# Tuning a minibinder against acylphosphatase

The starting design is a 72-residue minibinder that lays a strand alongside a strand of its target, an acylphosphatase from Eubacteriales.

Target sequence: MSFDGIRRMEEGKPEIVRKQYTFTGRVQGVGFRYSAQYLAQGLGVTGWVKNEWNGTVIMEAQGEKEQLDRLVQLLRKRSFIRIDYVAELTVPVQSELGFHVR

Starting binder: MPYIELTLYFNSERETRAEGEARAEAQRRALEAASGLPVFAPVIPLELRGSPAGQREVERQYREWERRQAAQ

Backbone model:
């Protein structure tokens, strides 16, 4: 049996990227940071999240691109969180353990 | 020439494209000033994040931005 499709499973190694996100909207006082920590732990994403004085939430997240996209998708689906605007910037990767609320 | 990409998503249920673009322009200028590098700052509806339509729009905006850079 020909298994040309099997070679897809052996192709590249996952690329690890790091992004800084700025979330604007109803994002403070609604459990955003703790949701982010919980979800990131389940996705194997490292980094940190913190509230800013201007009412935004800043997050740096590192992991496979698909897992970072999934993290944002899941945060957006939380009914008590309303995201009005997201700025996303790729930043250099870091050696880091865990995902921390700051 | 190196440049920075700062992708900016706006929620079309909460603000218009024009409002999103104004916010994006402010952030683009600040990042250019801080970094000293040109910034490509595509503005995308948040509901298109991660979709093929969103990707096509990023590519369309990149071609427009590239033309403007070449005309400088």
């Amino acid at each position: 049996m020909s298994f040309d499709g099997i070679r897809r499973m052996e192709e590249g190694k996952p690329e690890i990227v790091r992004k800084q996100y700025t979330f604007t909207g109803r994002v403070q006082g609604v459990g955003f940071r703790y949701s982010a920590q919980y979800l990131a732990q389940g996705l194997g994403v490292t980094g940190w999240v913190k509230n800013e004085w201007n009412g935004t939430v800043i997050m740096e997240a590192q992991g496979e691109k698909e897992q970072l996209d999934r993290l944002v998708q899941l945060l957006r689906k939380r009914s008590f969180i309303r995201i009005d605007y997201v700025a996303e910037l790729t930043v250099p990767v870091q050696s880091e353990l865990g995902f921390h609320v700051r | 020439m190196p440049y920075i990409e700062l992708t900016l998503y706006f929620n079309s249920e909460r603000e218009t494209r024009a409002e999103g673009e104004a916010r994006a322009e402010a952030q683009r200028r600040a990042l250019e000033a801080a970094s000293g590098l040109p910034v490509f700052a595509p503005v995308i509806p948040l509901e298109l994040r991660g979709s093929p339509a969103g990707q096509r729009e990023v590519e369309r905006q990149y071609r427009e931005w590239e033309r403007r850079q070449a005309a400088q």

Binder T7, Y9 and N11 form backbone hydrogen bonds with target E88, V86 and D84, respectively. Binder L8, R23 and Q27 gather around target Y85, while binder R14 forms a salt bridge with target D84. From a later loop, binder L46 and R49 reach a target helix carrying D69, V72 and R76.

All structures and changes in binding here come from computation, not measurement.

## 1. Q27I

Does Q27I make the binder less effective at binding the target?

Prediction: Yes, less effective, so the starting design remains the running best. In the binder's first helix, both glutamine and isoleucine rest against target Y85. A nonpolar, β-branched side chain may suit this helical site less well, but the contacts do not explain the loss.

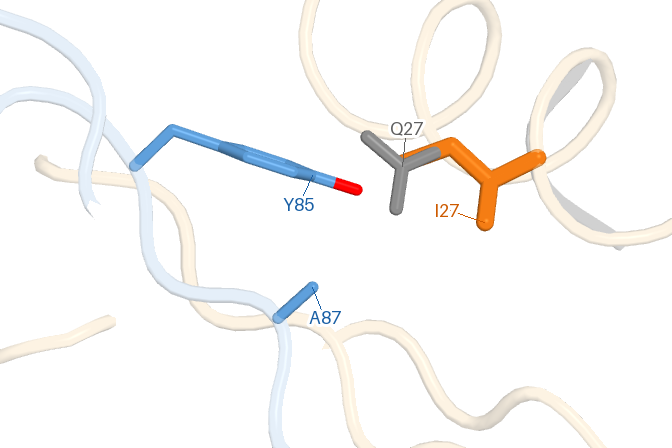
Q27I, with the old side chain in gray, the new one in orange, and target Y85 and A87 in blue. These views use one predicted model apiece and draw its polar contacts as dashes; the discussion ignores those that don't recur across predictions.

## 2. I4V and R49I

True or false: compared with the running best, I4V with R49I changes binding very little.

Prediction: False; binding improves, and this variant becomes the running best. Binder loop residue 4 only grazes target L89 before and after. Binder R49 gives up salt bridges with target D69 and E88, while I49 keeps the packing against target V72 and hydrogen-bonds through its backbone to target Q73.

Elsewhere, binder E5 gains a backbone hydrogen bond with target T90 and binder T7 settles against target E88, though binder L46 loses its backbone bond to target R76. A compact hydrophobic residue may suit the surface around V72, but neither mutation can be credited alone.

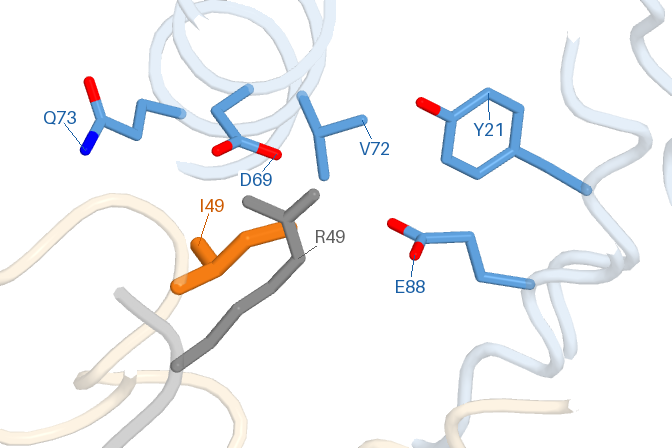
R49I beside target Y21, D69, V72, Q73 and E88.

## 3. L8F

Could you say whether L8F is a favourable change for binding?

Prediction: Neutral, so L8 stays. On the binder's pairing strand, phenylalanine covers target Y85 and A87 as leucine does, while binder Q27 loses its packing with Y85. The larger ring finds no new partner.

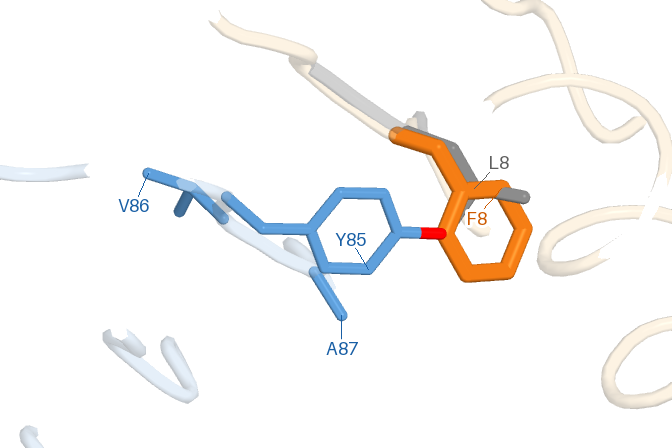
L8F near target Y85, V86 and A87, with the old binder laid onto the new pose.

## 4. E15R

Is binding to the target preserved in the E15R variant?

Prediction: Preserved and improved, so E15R joins I4V and R49I in the running best. In the loop after the binder's strand, glutamate only brushes target Y85. Arginine lies against both target D84 and Y85 and forms a salt bridge with D84.

Binder F10 and L46 gain packing with target Y85 and V86, respectively, and binder R23 hydrogen-bonds to target T24. The recent gains at binder E5 and T7 disappear, as does the packing of binder R14 against D84. The benefit plausibly comes from fuller packing and the removal of a negative charge near D84.

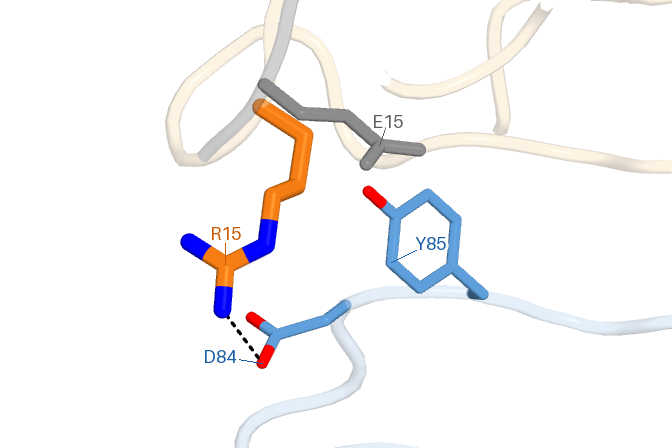
E15R beside target D84 and Y85.

## 5. R15K

Does R15K render the binder less effective?

Prediction: No; about equally effective, and R15 stays. Lysine keeps the positive charge and the packing against target D84 and Y85 but makes no salt bridge, and binder L6 loses its packing with target L89. The salt bridge at position 15 therefore seems dispensable.

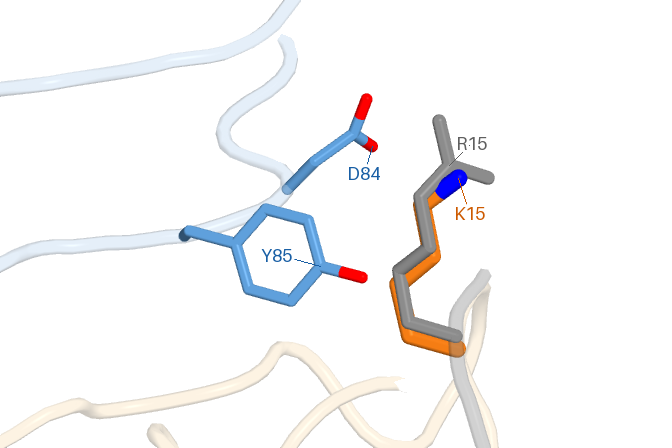
R15K beside target D84 and Y85.

## 6. E5R and R15Y

True or false: E5R with R15Y makes little difference to binding.

Prediction: True, and neither is kept. Binder loop residue 5 skims target E88, L89 and T90 with either charge. Binder Y15 still lies against target D84 and Y85, with a hydrogen bond to D84 replacing the salt bridge. Binder L6 and L46 lose packing with target L89 and V86, respectively. Position 15 appears to need reach more than positive charge.

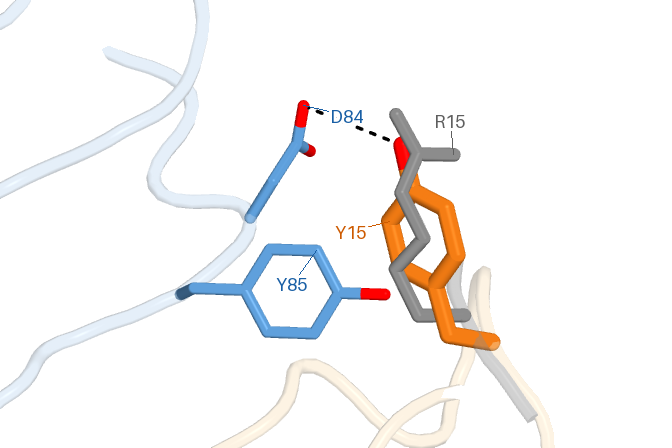
R15Y beside target D84 and Y85.

## 7. Q27L and I49M

Would you call Q27L with I49M a favourable change for binding?

Prediction: Neither favourable nor harmful, so the running best stands. Binder residue 27 now only grazes target A87, as glutamine or leucine. Binder M49 reproduces isoleucine's packing against target D69 and V72 and its backbone bond to target Q73, which also gains a bond from the backbone of binder L46. One hydrophobic side chain seems able to replace another at 49.

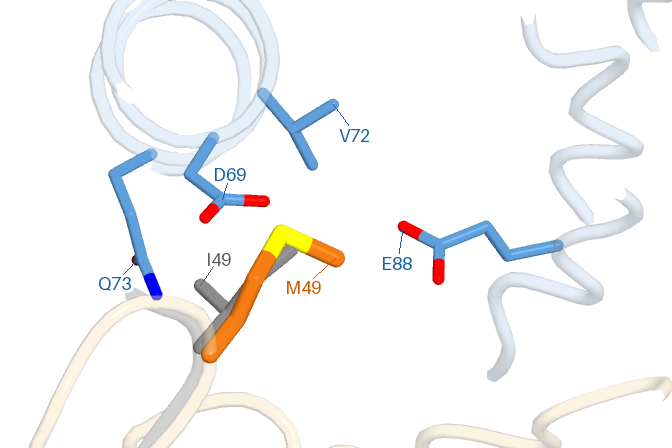
I49M among target D69, V72, Q73 and E88.

## 8. E47G

Is binding preserved in the E47G variant?

Prediction: Yes, essentially preserved; E47 stays. This binder loop glutamate forms a salt bridge with target R76, which glycine hardly reaches. The pair may be worth little because water competes well for charges on a protein surface.

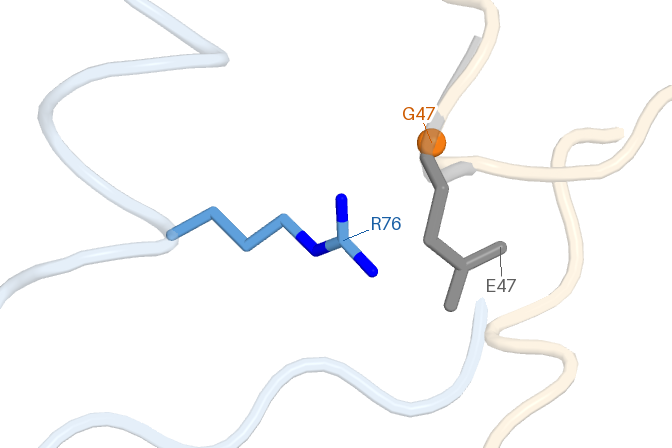
E47G beside target R76.

## 9. L46Q

Does L46Q leave the binder less able to bind the target?

Prediction: No; it does about as well, and L46 stays. The binder's loop leucine nestles against target R76, I83 and V86. Glutamine keeps the R76 packing and hydrogen-bonds to R76, to the backbone of target I83 and D84, and through its own backbone to target Q73. Binder I49 shifts its packing from target V72 to Q73. The new polar bonds may roughly repay the lost hydrophobic contact.

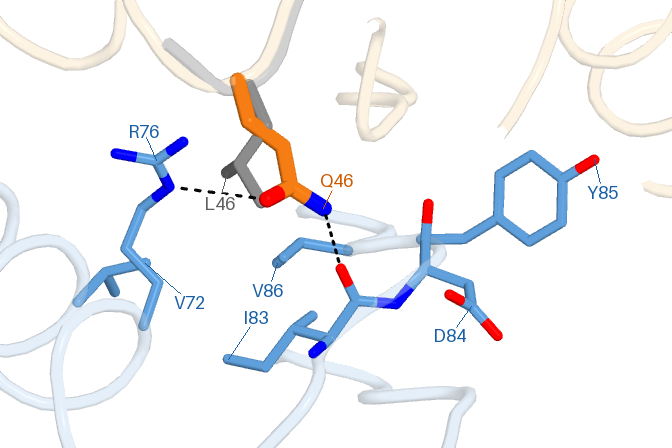
L46Q among target V72, R76, I83, D84, Y85 and V86.

## 10. E5R and L8H

True or false: E5R with L8H leaves binding close to that of the running best.

Prediction: True, and neither is carried forward. Binder R5 adds only glancing contacts with target F3 and D4. On the binder's strand, the more polar H8 gives up leucine's packing against target Y85 and A87 and merely brushes V86 and A87. The contacts do not explain why this costs so little.

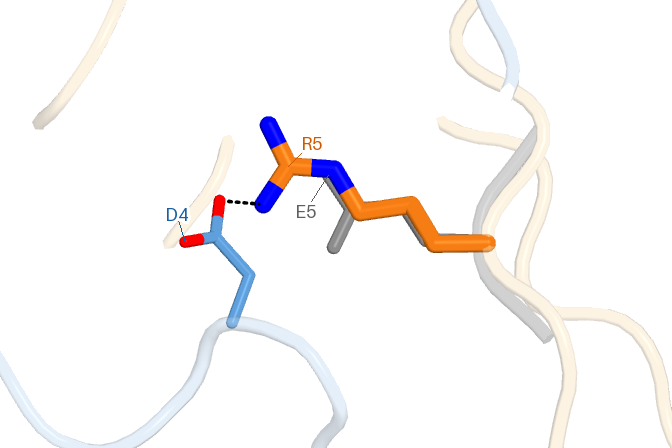
E5R near target D4.

## 11. R23M

Is R23M a favourable change for binding the target?

Prediction: Neutral, so R23 stays. From the binder's first helix, arginine lies against target T24 and Y85 and hydrogen-bonds to T24. Methionine retains only the Y85 contact, and binder L6 loses its packing with target L89. The link to T24 appears to add little.

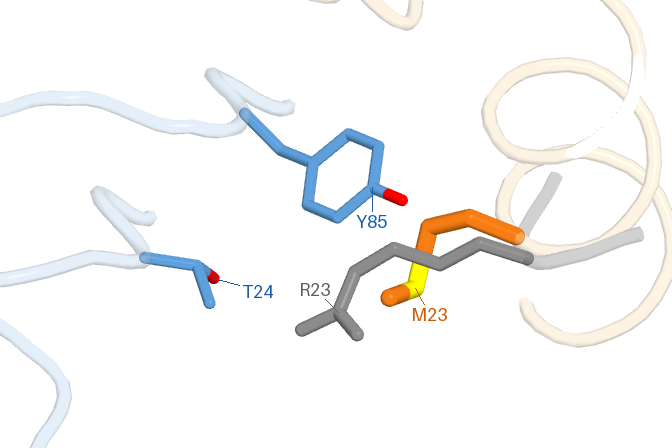
R23M beside target T24 and Y85.

## 12. E47M

Does the E47M variant preserve binding?

Prediction: Yes, essentially, and the running best is unchanged. Methionine is long but uncharged, so the binder loop's salt bridge with target R76 gives way to a faint contact. Its length seems to offer no advantage over glycine.

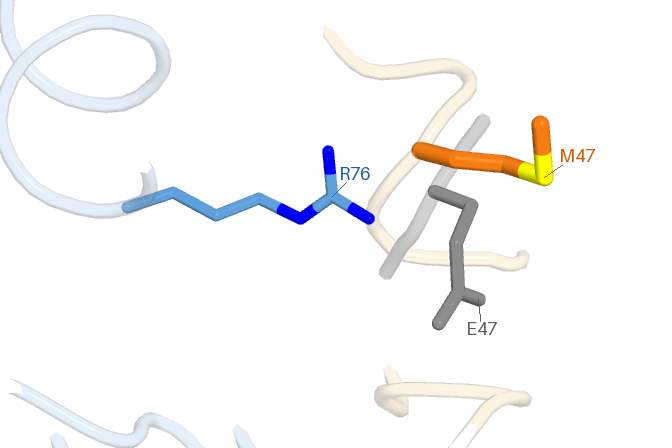
E47M beside target R76.

## 13. L8Y

Does L8Y make the binder less effective?

Prediction: No; about equally effective, and L8 stays. Tyrosine on the binder's strand covers target Y85 and A87 as leucine does. Binder L6 loses its packing with target L89, and binder R23 its hydrogen bond to target T24. As with phenylalanine, an aromatic ring fits without evident benefit.

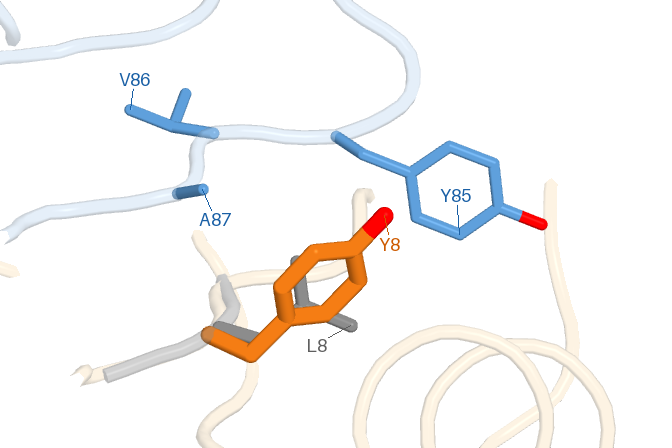
L8Y beside target Y85, V86 and A87.

## 14. E47Q

True or false: E47Q changes binding very little.

Prediction: True, so E47 stays. Glutamine has nearly the shape of glutamate without the charge, and it only skims target R76. This is the cleanest sign that the salt bridge from binder position 47 contributes little.

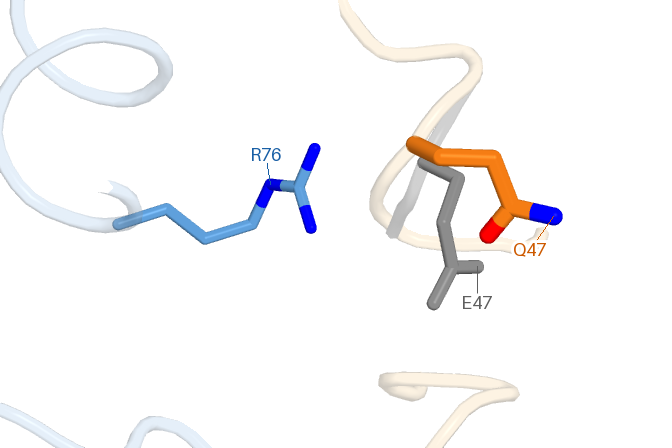
E47Q beside target R76.

## 15. R14F and G20W

Could you say whether R14F with G20W is favourable for binding?

Prediction: No, unfavourable, and both are dropped. In the binder loop, F14 keeps arginine's packing against target R82 and removes the like-charge pairing with it, but loses the salt bridge to target D84. In the binder's first helix, W20 presses against target Y85, which glycine scarcely meets.

Binder R15 now hydrogen-bonds to Y85 and sits near the positive R82. Binder L6 and L8 lose packing with target L89 and Y85, respectively, and binder R23 loses its bond to target T24. Tryptophan may crowd the residues around Y85, though the two mutations are not separated.

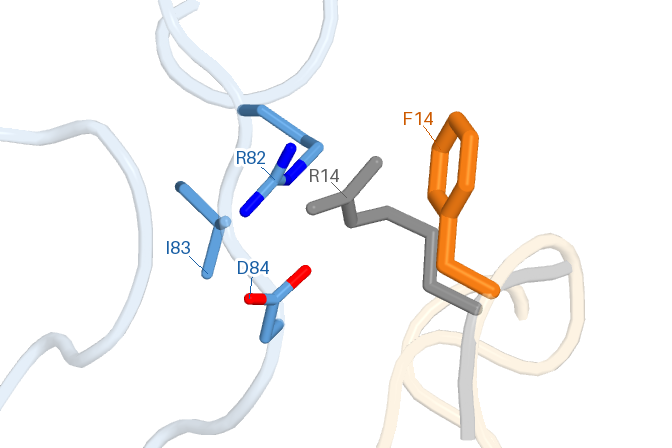
R14F beside target R82, I83 and D84.

## 16. R14G and I49V

Is binding preserved with R14G and I49V together?

Prediction: Yes, essentially preserved, and neither is kept. Binder G14 has no lasting target contact, giving up both R82 and D84. The smaller binder V49 retains the contacts with target D69, V72 and Q73, while binder L46 loses its packing with target V86. This suggests that losing R14 is not enough to explain the previous variant's decline.

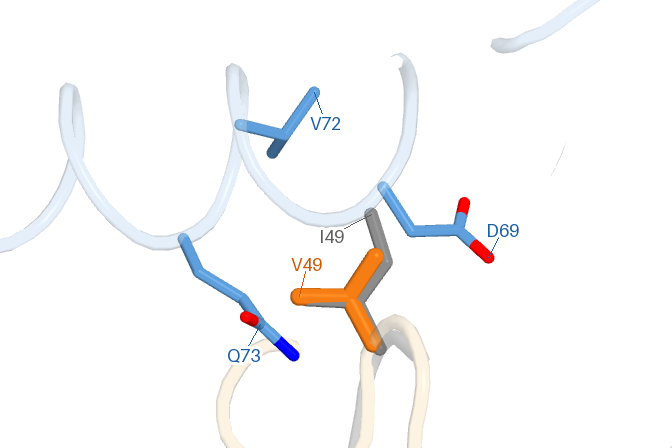
I49V beside target D69, V72 and Q73.

## 17. R14H and E47S

Do R14H and E47S render the binder less effective?

Prediction: No; about equally effective, and the running best stands. Binder H14 rests against target R82 without bridging to D84, and binder S47 hardly reaches target R76. Binder R15 also comes near the like charge of R82. Two salt bridges go at once, which suggests that neither is central.

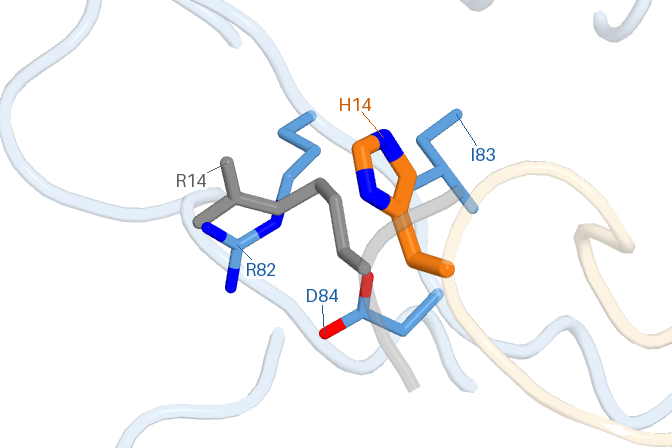
R14H beside target R82, I83 and D84.

## 18. E47P and I49Q

True or false: E47P with I49Q has little effect on binding.

Prediction: True, and neither is adopted. Binder P47 loses the salt bridge to target R76. Binder Q49 keeps the contacts with target V72 and Q73 and trades packing against target D69 for hydrogen bonds to its side chain and backbone. Binder G50 gains a backbone bond to Q73, while binder L46 loses its packing with target V86. Position 49 apparently accepts an uncharged polar residue too.

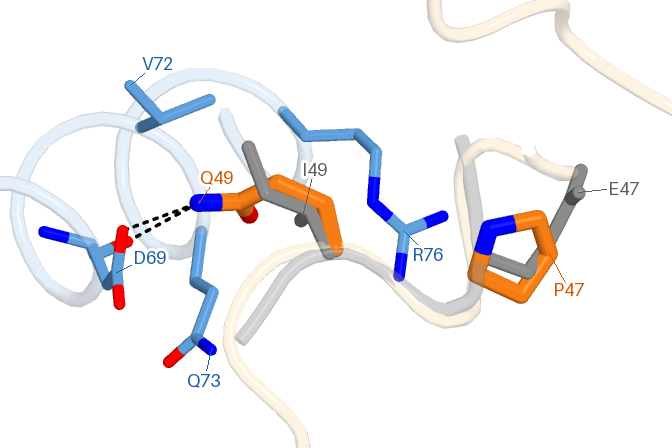
I49Q and E47P near target D69, V72, Q73 and R76.

## 19. L6H

Would you expect L6H to be favourable for binding?

Prediction: Neutral, so L6 stays. Just before the binder's strand, histidine leans on target L89 as leucine does. This contact does not seem to require a strongly hydrophobic side chain.

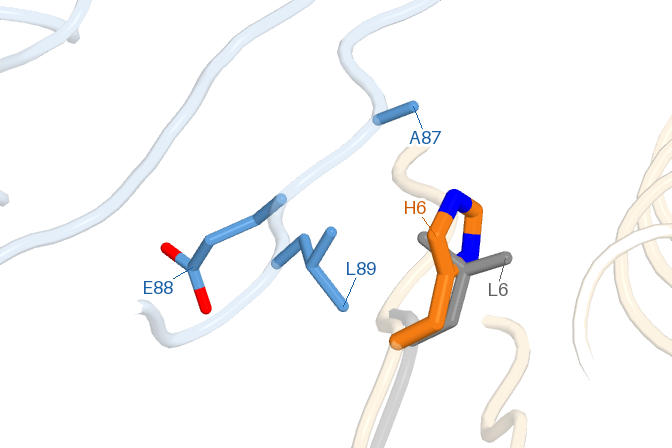
L6H beside target A87, E88 and L89.

## What this target wants from a binder

The best design overall carries I4V, E15R and R49I. It is predicted to bind far better than the starting design, and its interface is modelled with confidence.

Final binder: MPYVELTLYFNSERRTRAEGEARAEAQRRALEAASGLPVFAPVIPLELIGSPAGQREVERQYREWERRQAAQ

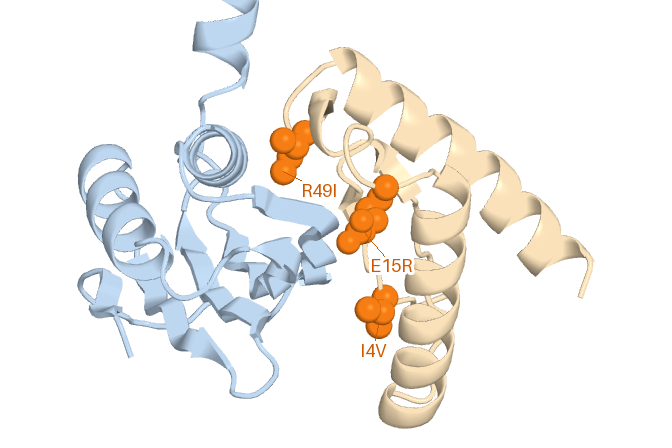
The final complex, with the target in pale blue, the binder in pale orange and the side chains changed by I4V, E15R and R49I as orange spheres.

The predictions favour a binder that pairs its backbone with the target strand from D84 to E88, here through T7, Y9 and N11, and surrounds target Y85 with side chains, here L8, F10, R15 and R23. At binder position 15 they favour a residue long enough to lie against target D84 and Y85, with no negative charge. Arginine gives the one gain traceable to a single mutation, and variants with lysine or tyrosine do about as well.

Against the target helix, the predictions favour an uncharged residue at binder position 49 that reaches target V72. Variants with isoleucine, methionine, valine or glutamine fare alike, although each of these arrives with a second mutation. Binder position 46 can supply either leucine's packing or glutamine's hydrogen bonds.

Binder positions 5, 6, 8, 23 and 47 tolerate the substitutions tried, and individual salt bridges appear to count for little. The changes to avoid, as modelled, are isoleucine at binder position 27 and the pairing of R14F with G20W. Both put a new hydrophobic side chain against target Y85, where added hydrophobic contact does not guarantee better predicted binding.